Side-chain replacements in a minibinder against an Mrr domain protein

The chemical problem at this site is its mixed surface: charged helical side chains, the backbone of a strand and nonpolar loop residues lie close together, and a binder has to make up for the water it displaces from the polar groups. The target is a restriction endonuclease type IV Mrr domain-containing protein from Methanomicrobiales, possibly a single domain of it.

Target sequence: MYDSLFDITIKRVQSWSPEREYPKEPDYSDDLWRFLSQRISSATVTRDDKNDKKGLDLGIRQDSMYGIRSVGIELKRNFKSARGLKELVGQLETKGRHYDDIIILFIGETSNNMIVKTREWIRGKADPITGISSKHYKIIIKGSKIP

Starting minibinder, 94 residues: NEEIELSEEEKEFLKKLAKKYILRKLREKDEEEGVPEEERIIEVIVLSVELVRAPSPSSGEIELYVAVYYQELYPGTIIEDLKAIPLSELLKEA

Every structure and binding verdict here comes from computation rather than experiment.

In the starting model, the binder's third strand pairs with the target backbone at Ile139 and Ile141. Its sheet also covers target Arg119, Arg123, Pro128 and Ile129, while its first helix faces target Asp3 and Lys11. Each variant is made from the incumbent, the best design so far, and compared with it.

The first variant combines p.Lys16Arg, p.Glu33Asn, p.Ala67Val and p.Lys83Val. Binder Glu33, on the helix, forms a salt bridge with target Lys11 but lies near the like-charged Asp3. Binder Ala67, on the second strand, grazes target Pro128, and binder Lys16 and Lys83 make no lasting contact. Against the starting design, predicted binding favors the variant, and all four replacements carry forward. Binder Val67 rests against target Pro128 and Ile129, and Asn33 only brushes target Met1. Binder Lys29 and Asp30 now pair with target Asp7 and Lys11, respectively. Less repulsion and fuller nonpolar packing may both help, but no replacement can be credited alone.

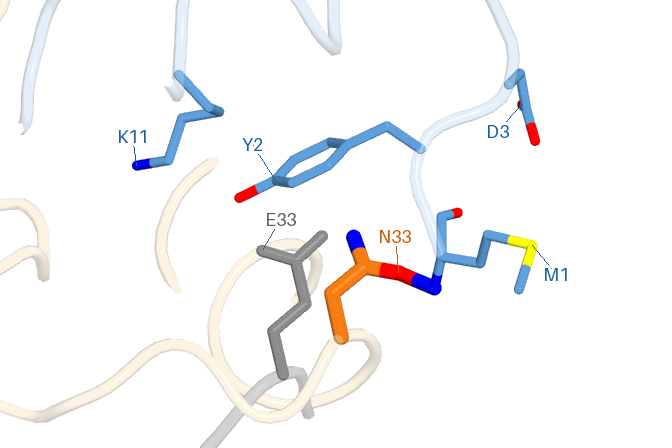
The p.Glu33Asn site, with the old side chain gray, the new one orange and target Met1, Tyr2, Asp3 and Lys11 blue. These views use one predicted model apiece and draw its polar contacts as dashes; the description keeps to bonds found in a majority of the models.

The replacement p.Tyr74Lys removes a second-strand ring that lies against target Gln14. The computed binding call is weakened relative to the incumbent. Binder Lys74 still touches Gln14 and adds a hydrogen bond to it, but binder Asp30 loses its salt bridge and Thr77 its packing against target Lys142. A flexible, charged chain seems a poor substitute for the flat ring.

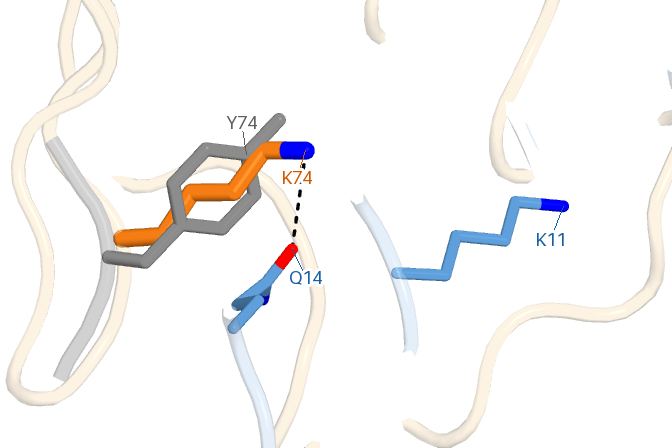
The p.Tyr74Lys site with target Lys11 and Gln14.

Two binder loops change in p.Glu39Arg with p.Gly76Ser. Glu39 makes a backbone hydrogen bond to target Gln14 and touches Ser15, while Gly76 bonds backbone to backbone with target Ile146 and Pro147. Computationally, this variant binds less favorably than the incumbent. Binder Arg39 has no stable partner, and Ser76 bonds to target Gly143 instead. Positive charge near target Lys11 or the loss of glycine's backbone freedom could be responsible.

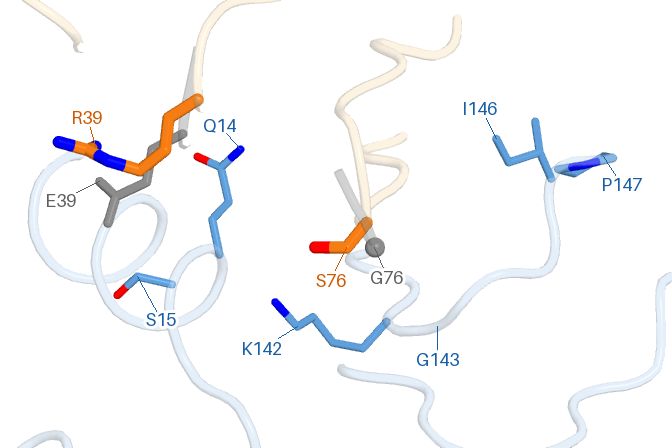
The p.Gly76Ser and p.Glu39Arg sites with target Gln14, Ser15, Lys142, Gly143, Ile146 and Pro147.

On the binder's third strand, p.Ile78Arg accompanies p.Glu80Arg. Ile78 pairs with the backbone of target Ile141 and nestles against Ile141 and Ile146; Glu80 pairs with the backbone of target Ile139 and forms a salt bridge with Arg119. The predicted verdict is strongly destabilizing for binding. The complex can no longer be modelled with confidence, so new contacts are unknown. Charge among the isoleucines and an arginine facing an arginine are both plausible causes.

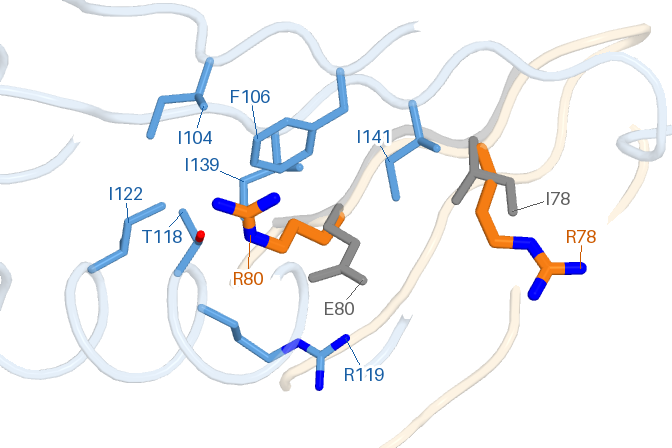
The p.Glu80Arg and p.Ile78Arg variant laid onto the incumbent's pose, with target residues including Arg119, Ile122, Ile139 and Ile141.

Another variant joins p.Tyr74Pro to p.Ile78Lys, changing the ring on target Gln14 and the side chain on target Ile141 and Ile146. In modelled binding, the advantage goes to the incumbent by a wide margin. Binder Pro74 still touches Gln14, and Lys78 keeps the isoleucine's contacts while adding a hydrogen bond to the backbone of target Ile146. Nearby, binder Gly76 loses its bond to target Pro147. Proline may strain the strand and lysine may be costly to bury, but their shares cannot be separated.

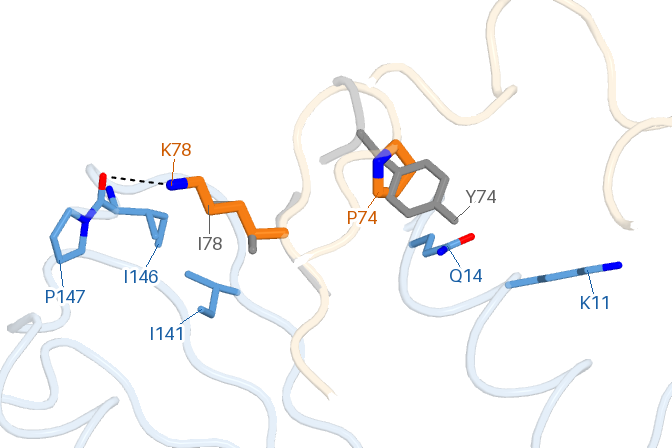
The p.Ile78Lys and p.Tyr74Pro sites with target Lys11, Gln14, Ile141, Ile146 and Pro147.

The pair p.Glu39Gln and p.Ala84Trp alters the binder loop beside target Gln14 and Ser15 and a third-strand methyl group against target Pro128 and Ile129. The call is weaker predicted binding than the incumbent's. Binder Gln39 keeps only the backbone bond, while Trp84 reaches target Thr130 and Gly131. Binder Ala54 and Tyr65 both lose target Ile129, suggesting that the bulky indole disturbs the fit around that loop.

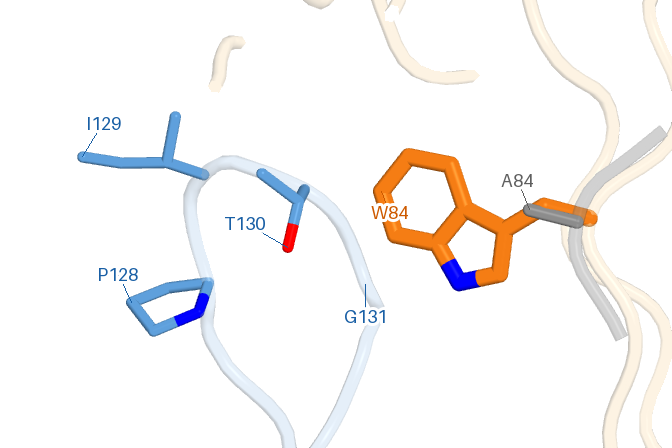
The p.Ala84Trp site with target Pro128, Ile129, Thr130 and Gly131.

With p.Tyr74Leu, an aliphatic side chain replaces the ring against target Gln14. Computationally, the binder carrying it compares unfavorably with the incumbent. Binder Leu74 still meets Gln14, but other contacts lapse, including that of binder Ile78 with target Ile146. Together with the lysine result, this suggests that tyrosine's shape supports the local fit in a way that hydrophobicity alone does not.

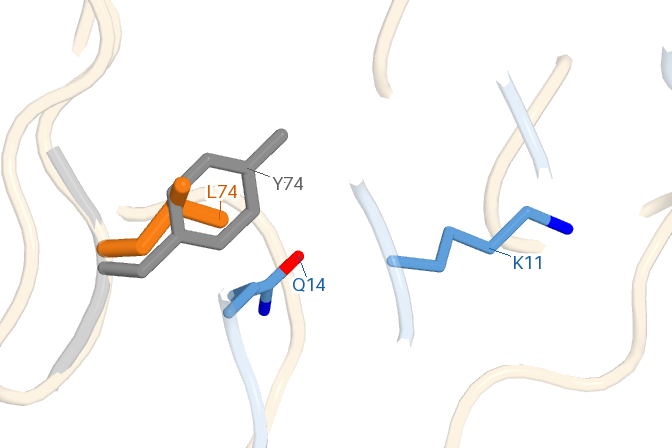
The p.Tyr74Leu site with target Lys11 and Gln14.

The replacement p.Asp81Glu lengthens a third-strand acid that lies against target Lys138 in a salt bridge. The computed verdict is neutral for binding, and the incumbent stays. Binder Glu81 preserves both interactions, probably because the flexible lysine accommodates either length. The salt bridges from binder Lys29 to target Asp7 and from binder Asp30 to target Lys11 disappear, so neither looks decisive.

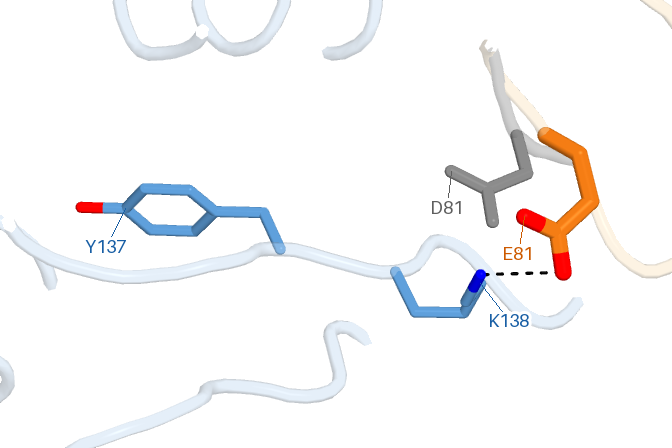
The p.Asp81Glu site with target Tyr137 and Lys138.

Next, p.Asp30Arg reverses the binder charge paired with target Lys11, and p.Val67Phe enlarges the side chain on target Pro128 and Ile129. Against the incumbent, predicted binding is a tie, and neither replacement is kept. Binder Arg30 has no lasting contact. Binder Phe67 additionally reaches target Arg123, but binder Val52 and Ala54 leave Ile129, so gains and losses may cancel.

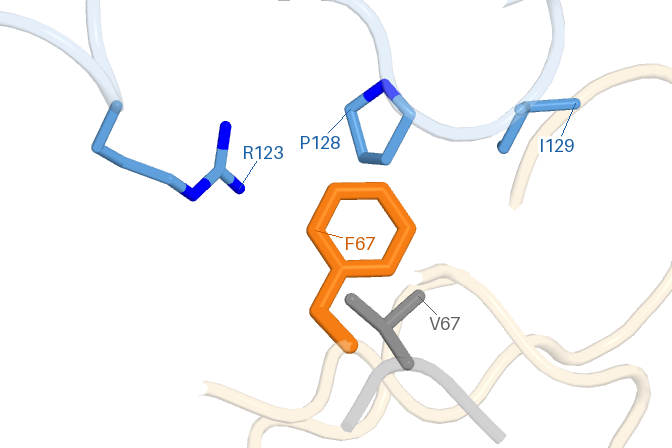
The p.Val67Phe site with target Arg123, Pro128 and Ile129.

One variant carries p.Asn1Lys, p.Thr77Tyr, p.Ile79Trp and p.Glu80His. Binder Asn1 skims target Asp127 and Ile129. On the binder's third strand, Thr77 hydrogen bonds to target Gln14 and Lys142, Ile79 contacts target Lys138 and Ile140, and Glu80 engages target Arg119 and Ile139. The computed binding call is greatly weakened relative to the incumbent. No reliable bound arrangement emerges. Large rings may crowd the paired strand, and the acid facing Arg119 is again absent, but neither cause is isolated.

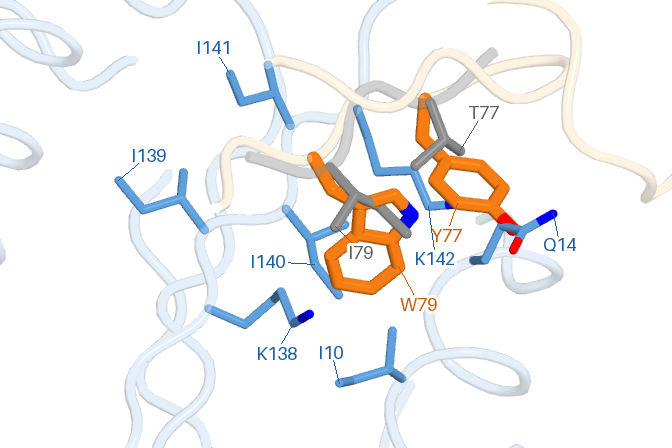
The p.Ile79Trp and p.Thr77Tyr replacements laid onto the incumbent's pose, with target residues including Gln14, Lys138, Ile140 and Lys142.

The replacements p.Ala54Trp and p.Tyr65Phe change binder sheet residues that both touch target Ile129. In the computation, this binder binds less well than the incumbent. Both new side chains retain Ile129 and Trp54 adds target Thr130, while binder Ala84 loses target Pro128. Extra bulk may shift the loop, though these contacts explain little.

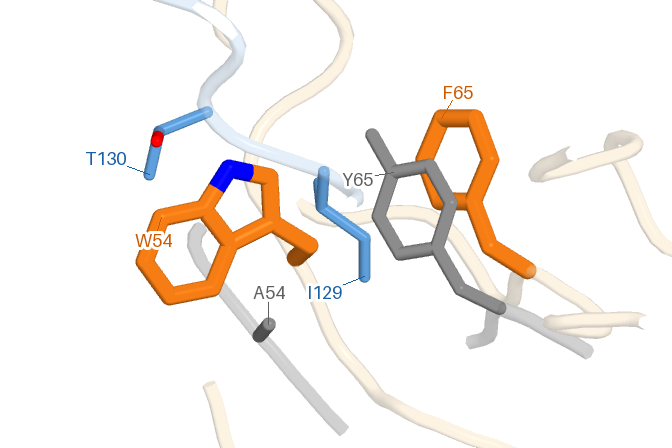
The p.Ala54Trp and p.Tyr65Phe sites with target Ile129 and Thr130.

The replacement p.Tyr70His falls on the binder's second strand, at a position with no persistent target contact. The predicted verdict is stabilizing for binding, and this variant becomes the incumbent. Binder His70 makes no such contact either; binder Thr77 loses its hydrogen bond to target Gln14, and Ile79 its contact with target Lys138. The contacts do not explain the gain.

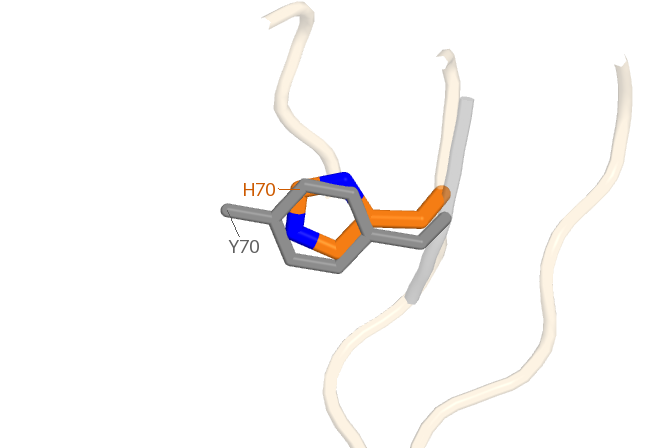
The p.Tyr70His site, with no target residue near enough to draw.

With p.Ile79Ser, a small polar group replaces the binder side chain lying on target Ile140. The predicted binding advantage goes to the incumbent. Binder Ser79 hydrogen bonds to target Gln14, and binder Glu72 gains a salt bridge with target Lys138. These polar additions apparently fail to repay the lost nonpolar packing.

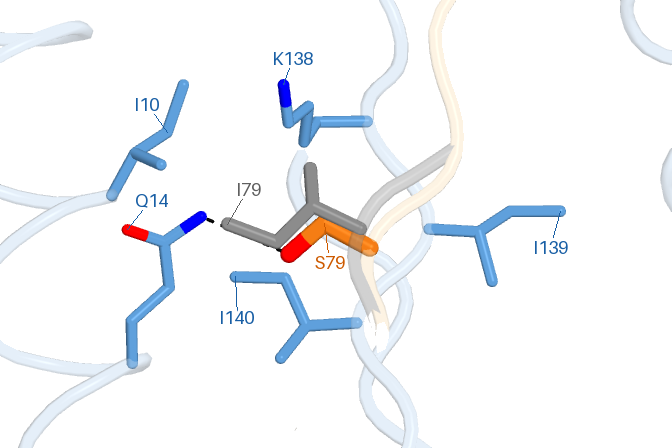
The p.Ile79Ser site with target Ile10, Gln14, Lys138, Ile139 and Ile140.

The replacement p.Glu39Leu changes the binder loop residue whose backbone bonds to target Gln14. The computed binding call is essentially unchanged, so the incumbent stays. Binder Leu39 keeps that bond and touches target Ser15, suggesting that the acid itself is dispensable.

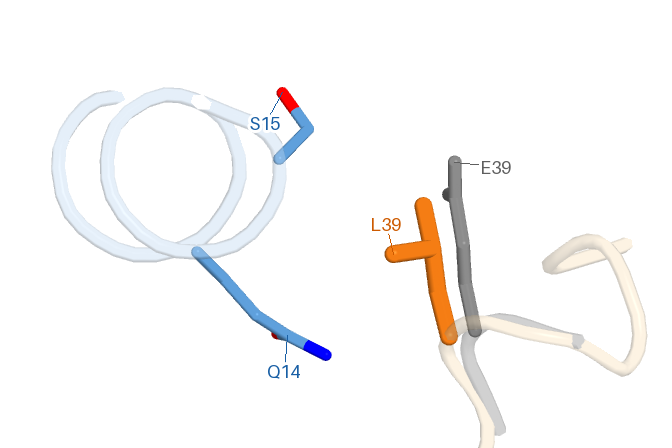
The p.Glu39Leu site with target Gln14 and Ser15.

Now p.Glu39Leu comes with p.Glu32Arg. Binder Glu39 has its backbone bond to target Gln14, while Glu32, on the binder helix, only grazes target Met1. Computationally, this variant binds more favorably than the incumbent, and both replacements carry forward. Binder Arg32 takes over from Lys29 as the salt-bridge partner of target Asp3, and binder Asn33 settles against target Tyr2. Binder Leu39 makes backbone bonds to target Lys11 and Gln14 and lies against Gln14 and Ser15. Because leucine alone ties, the gain probably depends on Arg32, perhaps in cooperation with it.

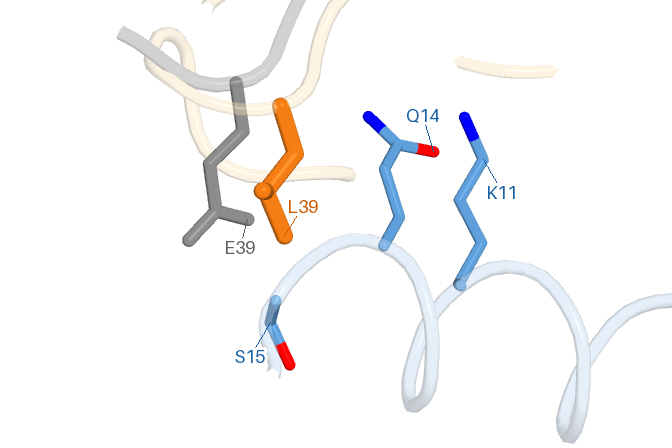
The p.Glu39Leu site with target Lys11, Gln14 and Ser15.

The pair p.Leu47Thr and p.Gly76Tyr changes a first-strand binder leucine lying along target Arg119 and the glycine now bonded to the backbone of target Gly143. The modelled verdict is strongly destabilizing for binding. Binder Thr47 trades packing for a hydrogen bond to Arg119, and Tyr76 touches target Lys145 but loses the backbone bond. Binder Asp30 and Arg32 also lose their salt bridges. The turn may need glycine, although the lost leucine could matter too.

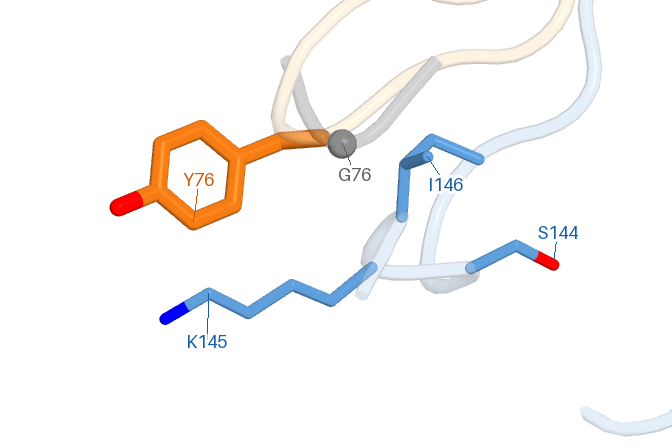
The p.Gly76Tyr site with target Ser144, Lys145 and Ile146.

The best design overall carries p.Lys16Arg, p.Glu32Arg, p.Glu33Asn, p.Glu39Leu, p.Ala67Val, p.Tyr70His and p.Lys83Val. Its predicted binding is far better than the starting design's, and its interface is modelled with confidence.

Final sequence: NEEIELSEEEKEFLKRLAKKYILRKLREKDERNGVPEELRIIEVIVLSVELVRAPSPSSGEIELYVVVYHQELYPGTIIEDLVAIPLSELLKEA

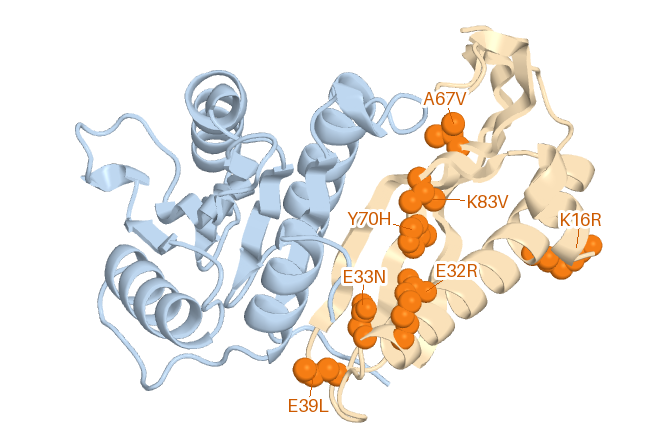
The whole final complex, with the target pale blue, the binder pale orange and side chains that differ from the start as orange spheres.

The predictions favor a binder strand paired with target Ile139 and Ile141, entered through binder Gly76 and Thr77. Along it they favor aliphatic side chains at binder positions 78 and 79, an acid at 80 facing target Arg119, and either acid at 81 facing target Lys138. Of these positions, only 79 and 81 are tested alone.

Around that strand, they favor tyrosine at binder position 74 against target Gln14, and compact nonpolar residues at 54 and 84 by the target's Pro128 and Ile129 loop, where valine suffices at binder position 67. The preferred helix has arginine at 32 and a neutral residue at 33 near target Asp3. Binder position 39 accepts glutamate or leucine with its backbone bond intact, and histidine is preferred at 70 for unclear reasons. The predictions argue against positive charges or large rings at binder positions 77 to 80, tryptophan beside the target's Ile129 loop, and trading nonpolar packing for an extra hydrogen bond.